Review of nanobody designs against a BrnT family toxin

The target is a BrnT family toxin with the sequence: MIVFDPDKDAANIAKHGVSLSRAGDMQMDEALIEVDDRFDYGEPRWIAYGELDERLHVLAFTLRGGSVRAISLRKANDREQRYVEDQRRVGSADRALSRRR

The starting nanobody, numbered sequentially along its chain, is: DVQLVESGGGLVQAGGSLRLSCAASGFTVGNYLMYWGRQAPGKGREWVSGITNGRGKIAYASSVKGRFTISRDNAKNTLYLQMNNLKPEDTALYYCARVDLRRLEVDYWGQGTQVTVSS

Modelled complex:
């Protein structure tokens, strides 16, 4: 079960129109995970790109002890959609090559 | 059954090196976000380094960046942590952990391996 701060959830709804609780509904089977290491937060920030309600979304999360903590969740912009599409083509090609036999 | 078994800890002088291993069974390490954490006596748990599923993107805590290297061997189903230029403040119980991205939770931890760095 995903964890989040209720105040951050309220802010995310106000800004992006989606609750952080919806992170649990994302299709992680095809999720692309990236690292956000632009700043030293003491803990890493991870970025997951995944489908929610047939629309690509961007989840920022951290790892803390025994839980995954959601920080923000929003719809992906056009640049991010193109990036993910390109990365999935590369990933699919790599998987196909690994299964040659 | 999922298991994570750490090894490679020990007593080492400051400036020295150790290589930790995390042997996984019951799952394929390349399918999960995996990480090393540590806990020093009297302190909370600290995240050290992680590696993503699939493509293997890597992150480090600032306190270990440049000194520690995480790696993964999918053929041996094993996660590694190469620790160089060890300092007394690196003394801790080191453990590996698995993140289940579908459930968005840390669902398995190893028992840990002790690393003790003397002055």
């Amino acid at each position: 079960m995903i964890v989040f701060d209720p105040d951050k959830d309220a802010a995310n709804i106000a800004k992006h129109g989606v609750s952080l609780s919806r992170a649990g509904d994302m299709q992680m089977d095809e999720a692309l995970i990236e690292v956000d290491d632009r700043f030293d937060y003491g803990e890493p920030r991870w970025i997951a790109y995944g489908e929610l309600d047939e629309r690509l979304h961007v989840l920022a999360f951290t790892l803390r002890g025994g839980s995954v903590r959601a920080i923000s969740l929003r719809k992906a912009n056009d640049r991010e959609q193109r990036y993910v599409e390109d990365q999935r083509r590369v990933g699919s090609a790599d998987r196909a090559l690994s299964r040659r036999r | 059954d999922v298991q994570l078994v750490e090894s490679g800890g020990g007593l080492v002088q400051a400036g020295g090196s150790l290589r930790l291993s995390c042997a996984a069974s019951g799952f394929t390490v390349g399918n999960y976000l995996m990480y090393w954490g540590r806990q020093a006596p009297g302190k909370g748990r600290e995240w050290v380094s992680g590696i993503t599923n699939g493509r293997g993107k890597i992150a480090y805590a600032s306190s270990v960046k440049g000194r520690f290297t995480i790696s993964r061997d999918n053929a041996k189903n094993t996660l590694y942590l190469q620790m160089n230029n060890l300092k007394p403040e690196d003394t801790a119980l080191y453990y590996c952990a698995r993140v289940d991205l579908r459930r968005l939770e840390v669902d398995y931890w190893g028992q840990g391996t002790q690393v003790t760095v003397s002055s």

All structures and binding outcomes described here are a model's predictions, not measurements.

Round 1 makes the change G50K in the binder's CDR2, where Gly50 only grazes target Trp46. Computed binding goes down sharply, and the starting design remains the parent sequence. The variant cannot be placed reliably on the target. There is probably too little room beside the tryptophan for a long, charged side chain.

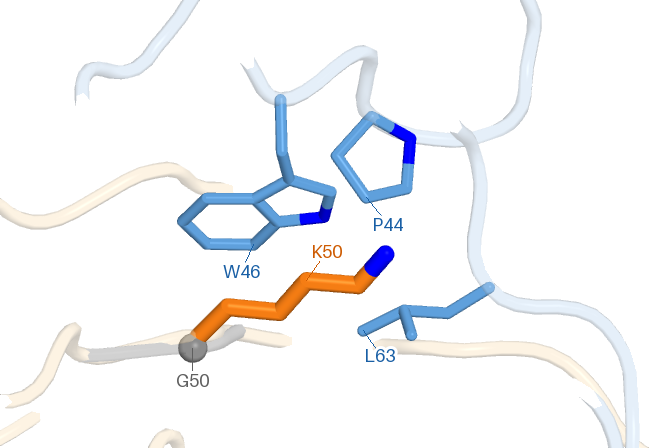
G50K laid onto the earlier design's pose, with the old side chain in gray, the new one in orange and target Pro44, Trp46 and Leu63 in blue. Dashes in these pictures mark polar contacts in a single prediction; a bond that most other predictions lack is treated as absent in the text.

Round 2 tries K57I+V106T. Binder Lys57 in CDR2 forms a salt bridge with target Glu34, while Val106 in CDR3 rests against target Gly66 and Ser67. Predicted binding is essentially unchanged, and neither change is kept. Ile57 meets target Val35, Thr106 hydrogen-bonds to the target's Gly66 backbone, and binder Val99 loses touch with target Leu63. The gains and losses may roughly cancel.

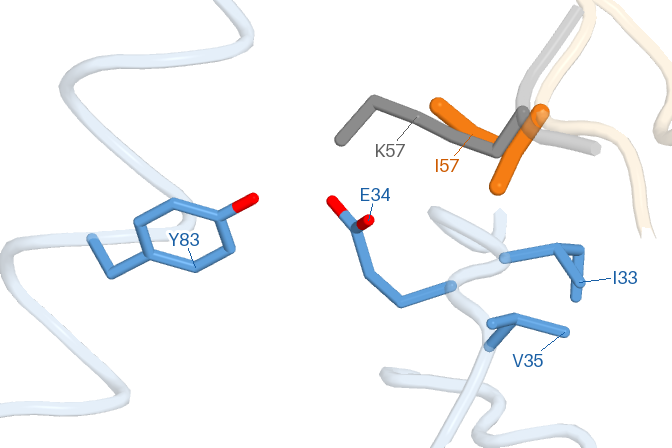
K57I beside target Ile33, Glu34, Val35 and Tyr83.

Round 3 introduces L101Y at a CDR3 leucine that lies against target Ile33. The modelled interface deteriorates, so leucine stays. Tyr101 still reaches Ile33, while binder Lys57 gains contact with target Val35 and binder Val106 parts from target Ser67. The larger ring may shift the loops, though the contacts give no clear cause.

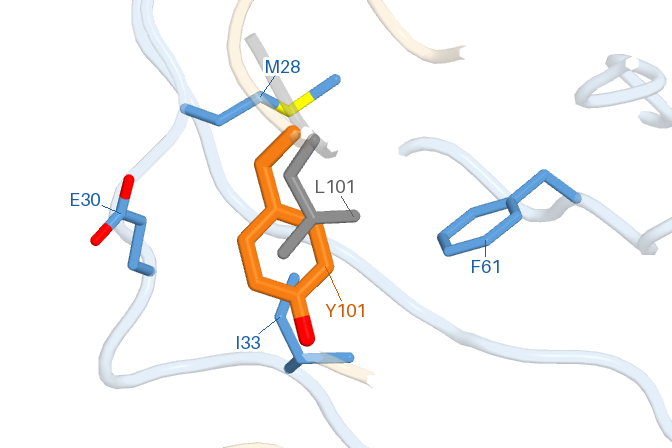
L101Y among target Met28, Glu30, Ile33 and Phe61.

Round 4 combines Y35L+G50I. Binder Tyr35 in CDR1 leans on target Leu63, and binder Gly50 sits at the edge of target Trp46. Predicted binding is reduced, and the pair is dropped. No dependable pose emerges. Crowding at position 50 would fit both this result and round 1, but the two changes cannot be separated here.

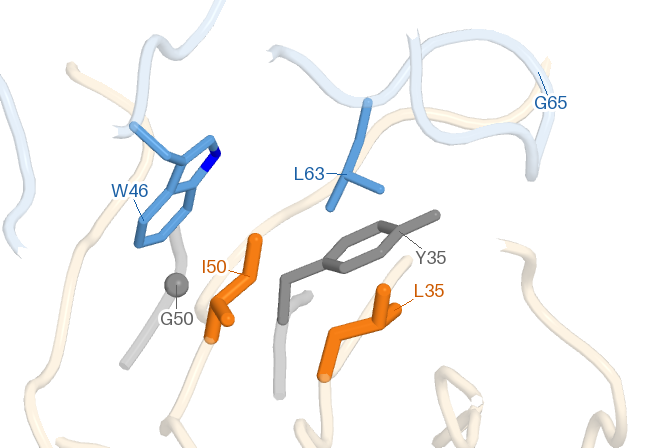
Y35L+G50I with target Trp46, Leu63 and Gly65.

In round 5, Y35F removes the hydroxyl from the binder tyrosine that touches target Leu63. Computed binding holds about level, and the parent sequence stands. Phe35 makes the same contact, which suggests that the hydroxyl contributes little.

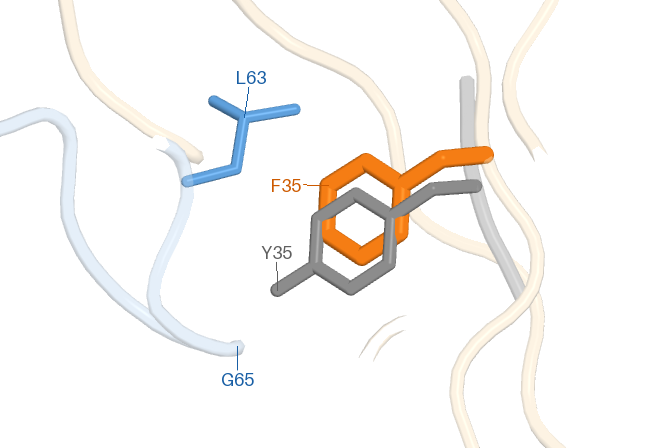
Y35F next to target Leu63 and Gly65.

Round 6 tests A59V in CDR2, where the alanine sits against target Val35 and Trp46. The modelled interface improves, and Val59 enters the parent sequence. Valine touches the same residues and may fill the nonpolar space beside them more fully in this setting. Nearby, binder Arg55 gains a hydrogen bond to the backbone of target Ile33, while binder Thr52 loses contact with target Trp46.

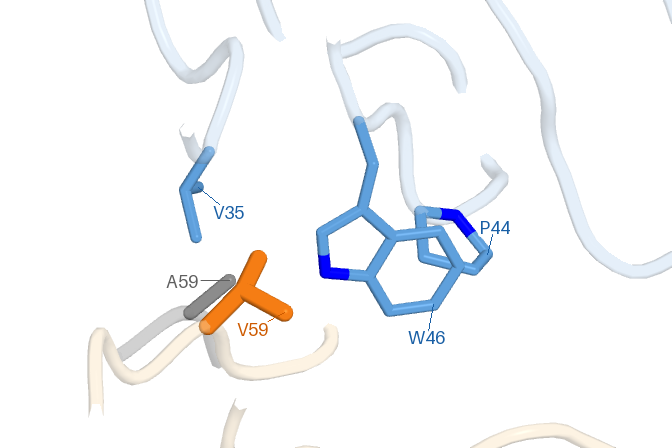
A59V with target Val35, Pro44 and Trp46.

Round 7 makes Y35A, removing the whole binder ring that lies on target Leu63. Computed binding goes up, and the change is carried forward. Ala35 hardly reaches Leu63, but other contacts rearrange. Binder Trp47 trades its contact with target Pro44 for a hydrogen bond to the target's Gly65 backbone, and binder Thr52 and Lys57 settle against target Trp46 and Glu34, respectively. Binder Ser62 loses its hydrogen bond to target Asp40, and binder Leu101 leaves target Ile33. Removing the ring plausibly lets the nanobody seat itself differently, which phenylalanine would not allow.

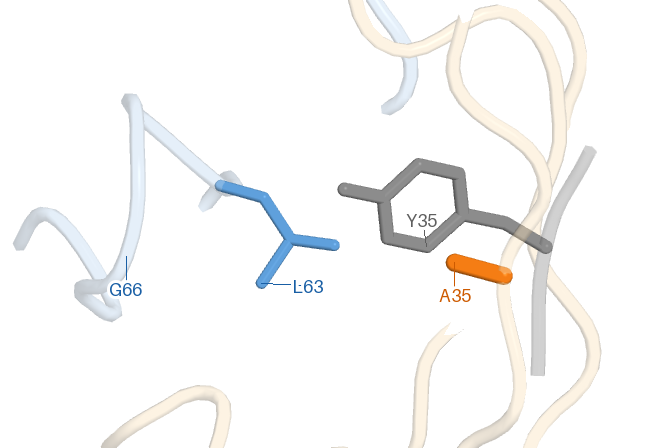
Y35A near target Leu63 and Gly66.

Round 8 brings R102N+L104V to CDR3. Binder Arg102 lies against target Asp29, and binder Leu104 touches target Ile2 and Val68, with a main-chain hydrogen bond to the latter. Predicted binding is reduced, so both changes are set aside. Asn102 stays on Asp29 and hydrogen-bonds to its backbone, while Val104 touches target Met1, Ile2 and Val68. The cost could lie in the lost positive charge, the shorter hydrophobic side chain, or both.

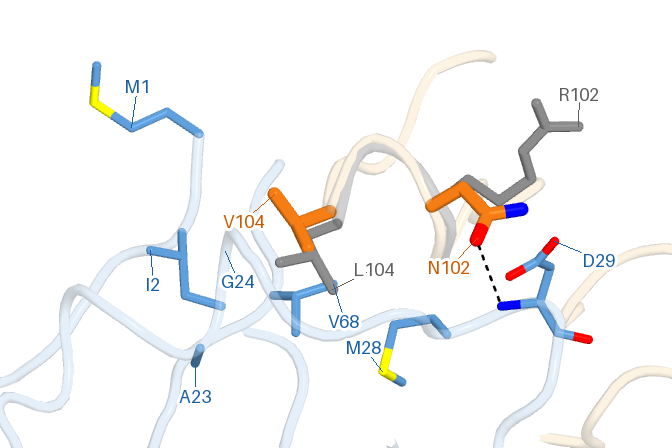
R102N+L104V with target Met1, Ile2, Asp29, Val68 and their neighbours.

Round 9 tries E105I at a CDR3 glutamate that only brushes target Met1, Gly66, Ser67 and Val68. The modelled interface is about as good as before, and the parent sequence keeps glutamate. Ile105 makes the same faint contacts, so this side chain appears to matter little.

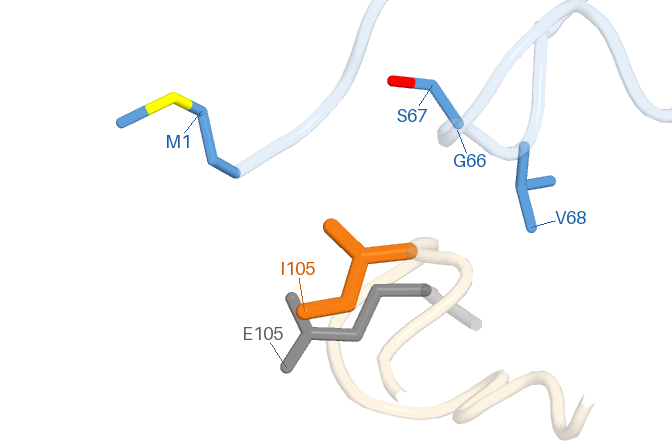
E105I alongside target Met1, Gly66, Ser67 and Val68.

Round 10 replaces adjacent CDR3 arginines through R102Y+R103G. Arg102 contacts target Asp29, and Arg103 just reaches target Met1. Computed binding goes down, and both arginines stay. Tyr102 only skims target Met28 and Asp29, while Gly103 forms a main-chain hydrogen bond with Met1. Binder Trp47 and Leu101 regain target Pro44 and Ile33, respectively, but binder Lys57 loses a backbone hydrogen bond with target Trp46. As in round 8, removing positive charge near Asp29 may contribute, although neither change is tested alone.

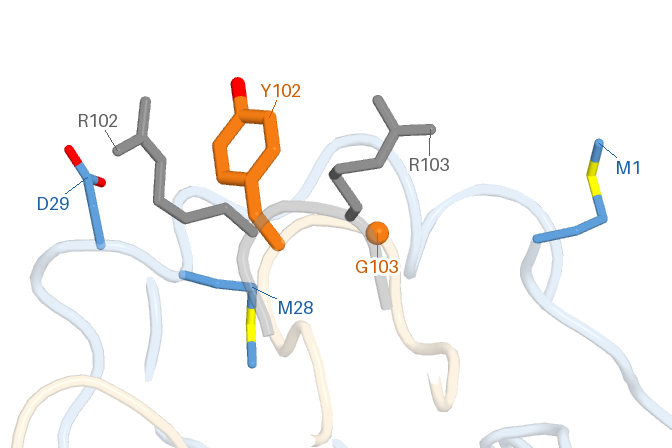
R102Y+R103G beside target Met1, Met28 and Asp29.

Round 11 applies R102K to the same binder arginine next to target Asp29. Predicted binding is more or less unchanged, and lysine is not adopted. Lys102 leaves Asp29 and makes only glancing contact with target Gly24. Direct contact with the aspartate therefore seems dispensable, and a positive charge in the vicinity may be enough.

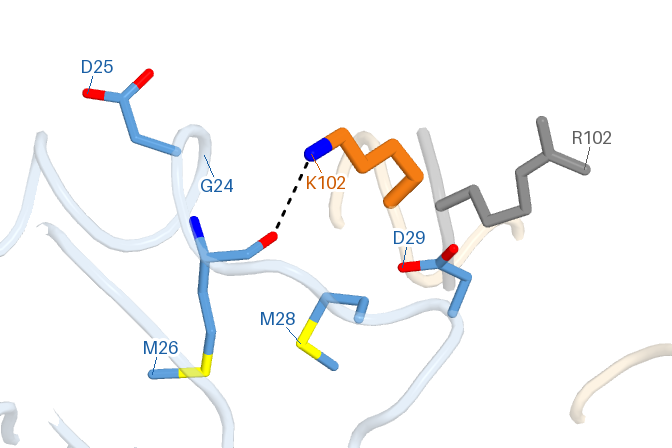
R102K near target Gly24, Asp25, Met26, Met28 and Asp29.

Round 12 makes V59A, restoring the binder's original residue where valine now touches target Val35, Pro44 and Trp46. The modelled interface improves, and Ala59 returns to the parent sequence. It keeps Pro44 and Trp46 and gives up Val35. Valine is favored in round 6 with binder Tyr35 present, whereas alanine is favored here with Ala35. The preferred size at position 59 thus depends on position 35, perhaps because the reseated nanobody leaves less room.

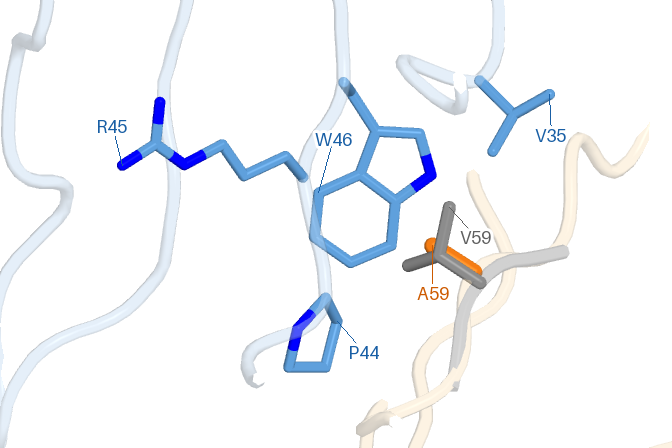
V59A with target Val35, Pro44, Arg45 and Trp46.

Round 13 tests V99Y at a CDR3 valine resting on target Leu63. Computed binding goes down steeply, and valine is retained. Tyr99 reaches target Val68 as well as Leu63, binder Trp47 picks up target Pro44 and Trp46, and binder Arg55 forms a salt bridge with target Asp94. However, binder Leu33 comes off target Phe61, and the hydrogen bonds from binder Trp47 to target Gly65 and from binder Lys57 to target Trp46 disappear. The bulky ring probably pushes the central interface out of position, at a cost the added contacts cannot repay.

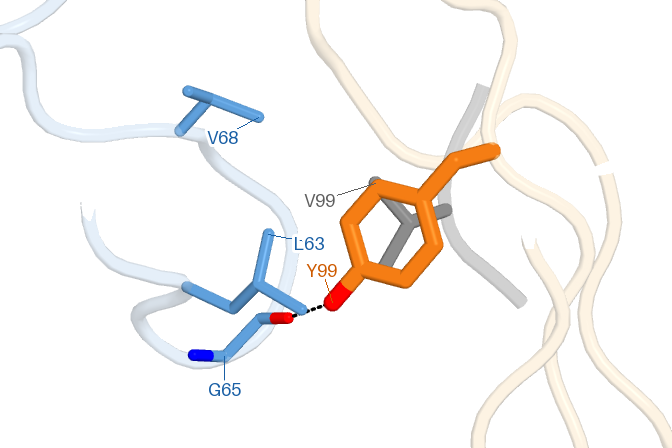
V99Y next to target Leu63, Gly65 and Val68.

In round 14 the change is V106Q. Binder Val106 sits against target Gly66 and shares a main-chain hydrogen bond with it. The modelled interface deteriorates, leaving the parent sequence as it is. Gln106 still touches Gly66 but lacks the hydrogen bond, and binder Leu101 loses contact with target Met28. A flexible, polar side chain may support this stretch of CDR3 less well than valine, whose branching at the beta carbon favors an extended backbone.

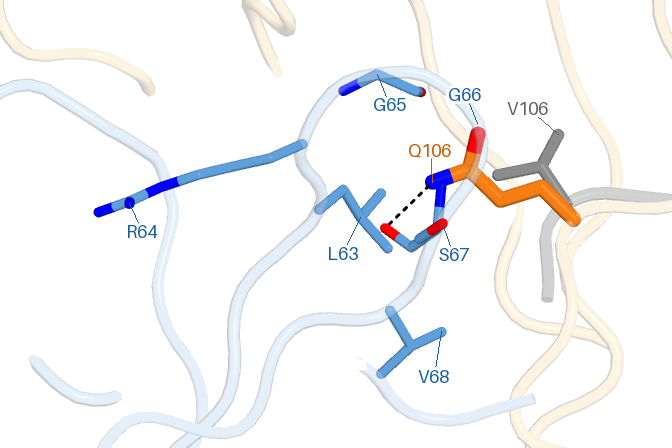
V106Q along the target segment from Leu63 to Val68.

Round 15 tries R55H in CDR2, where the arginine makes hydrogen bonds to target Gln87, including its backbone. Computed binding stays about the same, and arginine remains. His55 finds no lasting partner on the target, which suggests that those bonds add little, as is common for polar contacts that compete with water.

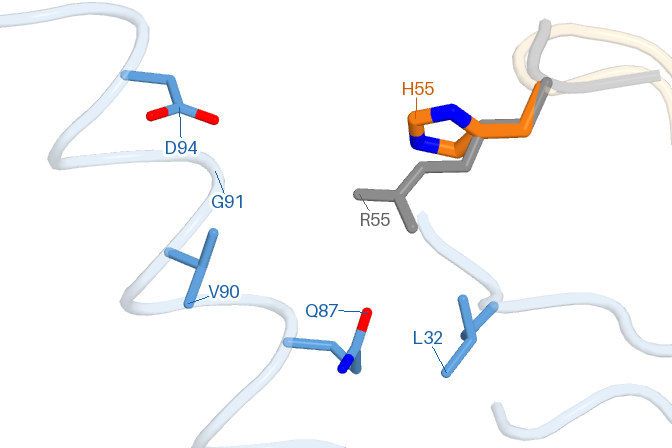
R55H with target Leu32, Gln87, Val90, Gly91 and Asp94.

Round 16 pairs E105K+V106H. Binder Glu105 lightly touches target Gly66, Ser67 and Val68, while binder Val106 has its contact and main-chain hydrogen bond with Gly66. Predicted binding is reduced, and the pair is discarded. Both new residues preserve these contacts, which leaves the decline unexplained. Losing beta branching at 106 would fit round 14, but the charge reversal at 105 could also matter.

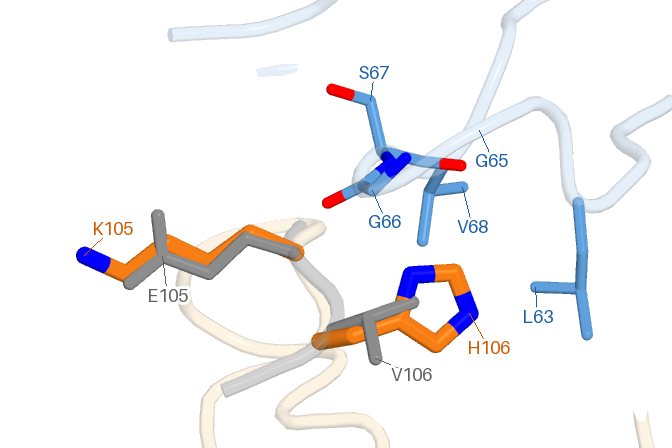
E105K+V106H beside target Leu63 and Gly65 through Val68.

Round 17 makes N53P+V106I. Binder Asn53 in CDR2 is in marginal contact with target Ile33, and binder Val106 is again paired with target Gly66. Predicted binding is improved, and both changes join the parent sequence. Pro53 has no persistent target contact, while Ile106 spreads across target Leu63, Gly66 and Ser67 without the main-chain hydrogen bond. Binder Arg45 gains contact with target Gly65, and binder Leu104 with target Ala23. Binder Arg55 exchanges a hydrogen bond to target Gln87 for one to the target's Ile33 backbone. Isoleucine may add useful nonpolar surface and proline may stiffen CDR2, but neither can be credited alone.

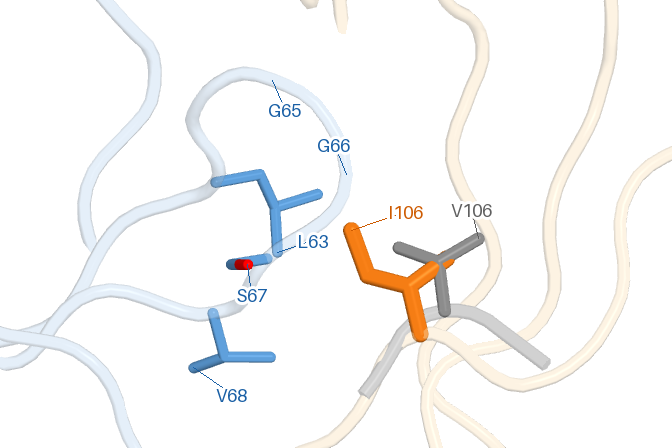
V106I with target Leu63, Gly65, Gly66, Ser67 and Val68.

Round 18 tests N31D+T52S. Binder Asn31 in CDR1 has no stable contact with the target, and Thr52 in CDR2 lies against target Ile33 and Trp46. Computed binding shows no clear change, so neither is kept. Asp31 grazes target Ala96, Leu97 and Arg99, and Ser52 retains only Ile33. Binder Leu101 regains target Ile33 as binder Trp109 leaves target Gly66. These small shifts may offset one another.

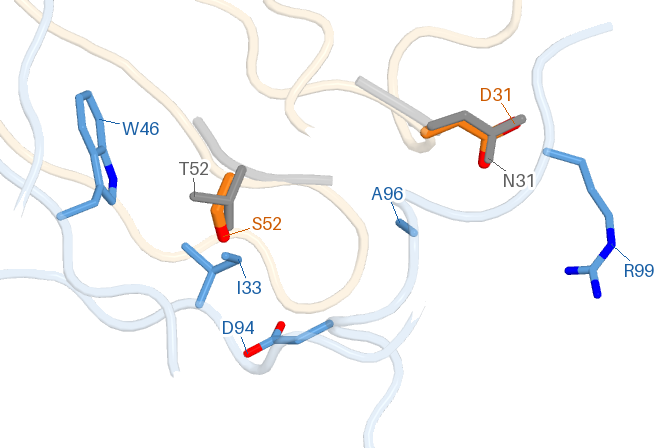
N31D+T52S near target Ile33, Trp46, Asp94, Ala96 and Arg99.

The best design overall comes from round 17 and differs from the start by Y35A+N53P+V106I. Its predicted binding is greatly improved over that of the starting nanobody, and its interface is modelled with confidence.

Its sequence is: DVQLVESGGGLVQAGGSLRLSCAASGFTVGNYLMAWGRQAPGKGREWVSGITPGRGKIAYASSVKGRFTISRDNAKNTLYLQMNNLKPEDTALYYCARVDLRRLEIDYWGQGTQVTVSS

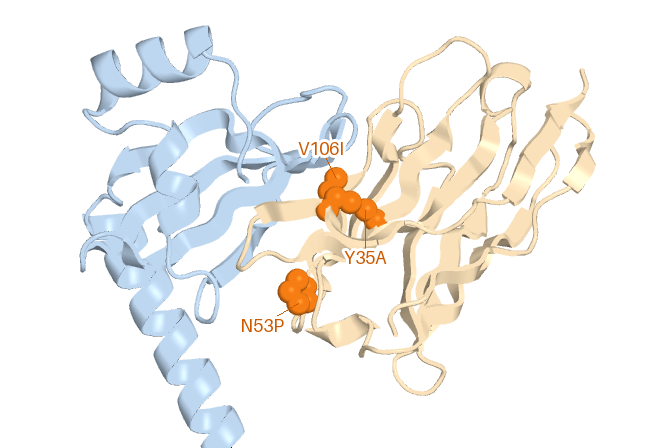
The whole final complex, with the target in pale blue, the binder in pale orange and the side chains changed by Y35A+N53P+V106I as orange spheres.

Against this target, the predictions favor closely fitting, mostly nonpolar side chains across the strands that carry Ile33, Trp46, Phe61, Leu63 and Val68. Binder Leu33, Thr52 and Ala59 gather around target Trp46, and binder Leu33 and Leu101 meet target Phe61. Binder Trp47, Val99 and Ile106 cover target Leu63, while binder Leu104 reaches target Ile2, Ala23 and Val68. The framework takes part too, with Arg45, Trp47 and Trp109 engaging the target's loop at Gly65 and Gly66, and Ser62 meeting target Gly42. Several of these residues are never varied, so their importance is inferred from the modelled structure alone.

The predictions also favor small binder residues at three positions: glycine at 50, alanine at 35 and, once that alanine is in place, alanine at 59. At 106 they lean toward a beta-branched side chain, with isoleucine doing best when accompanied by Pro53. Basic residues complement the target's acidic ones, with binder Arg55 and Lys57 at target Glu34 and binder Arg102 at target Asp29, although individual polar contacts appear replaceable. Either arginine or lysine suits 102, and positions 55 and 105 accept histidine and isoleucine, respectively, without predicted gain.

What the predictions disfavor most is added bulk at the centre of the interface, as with lysine at binder position 50 or tyrosine at 99. They also argue against tyrosine at 101, glutamine at 106 and, less certainly because the evidence comes from paired changes, histidine at 106, a shorter side chain at 104 or loss of the positive charge at 102.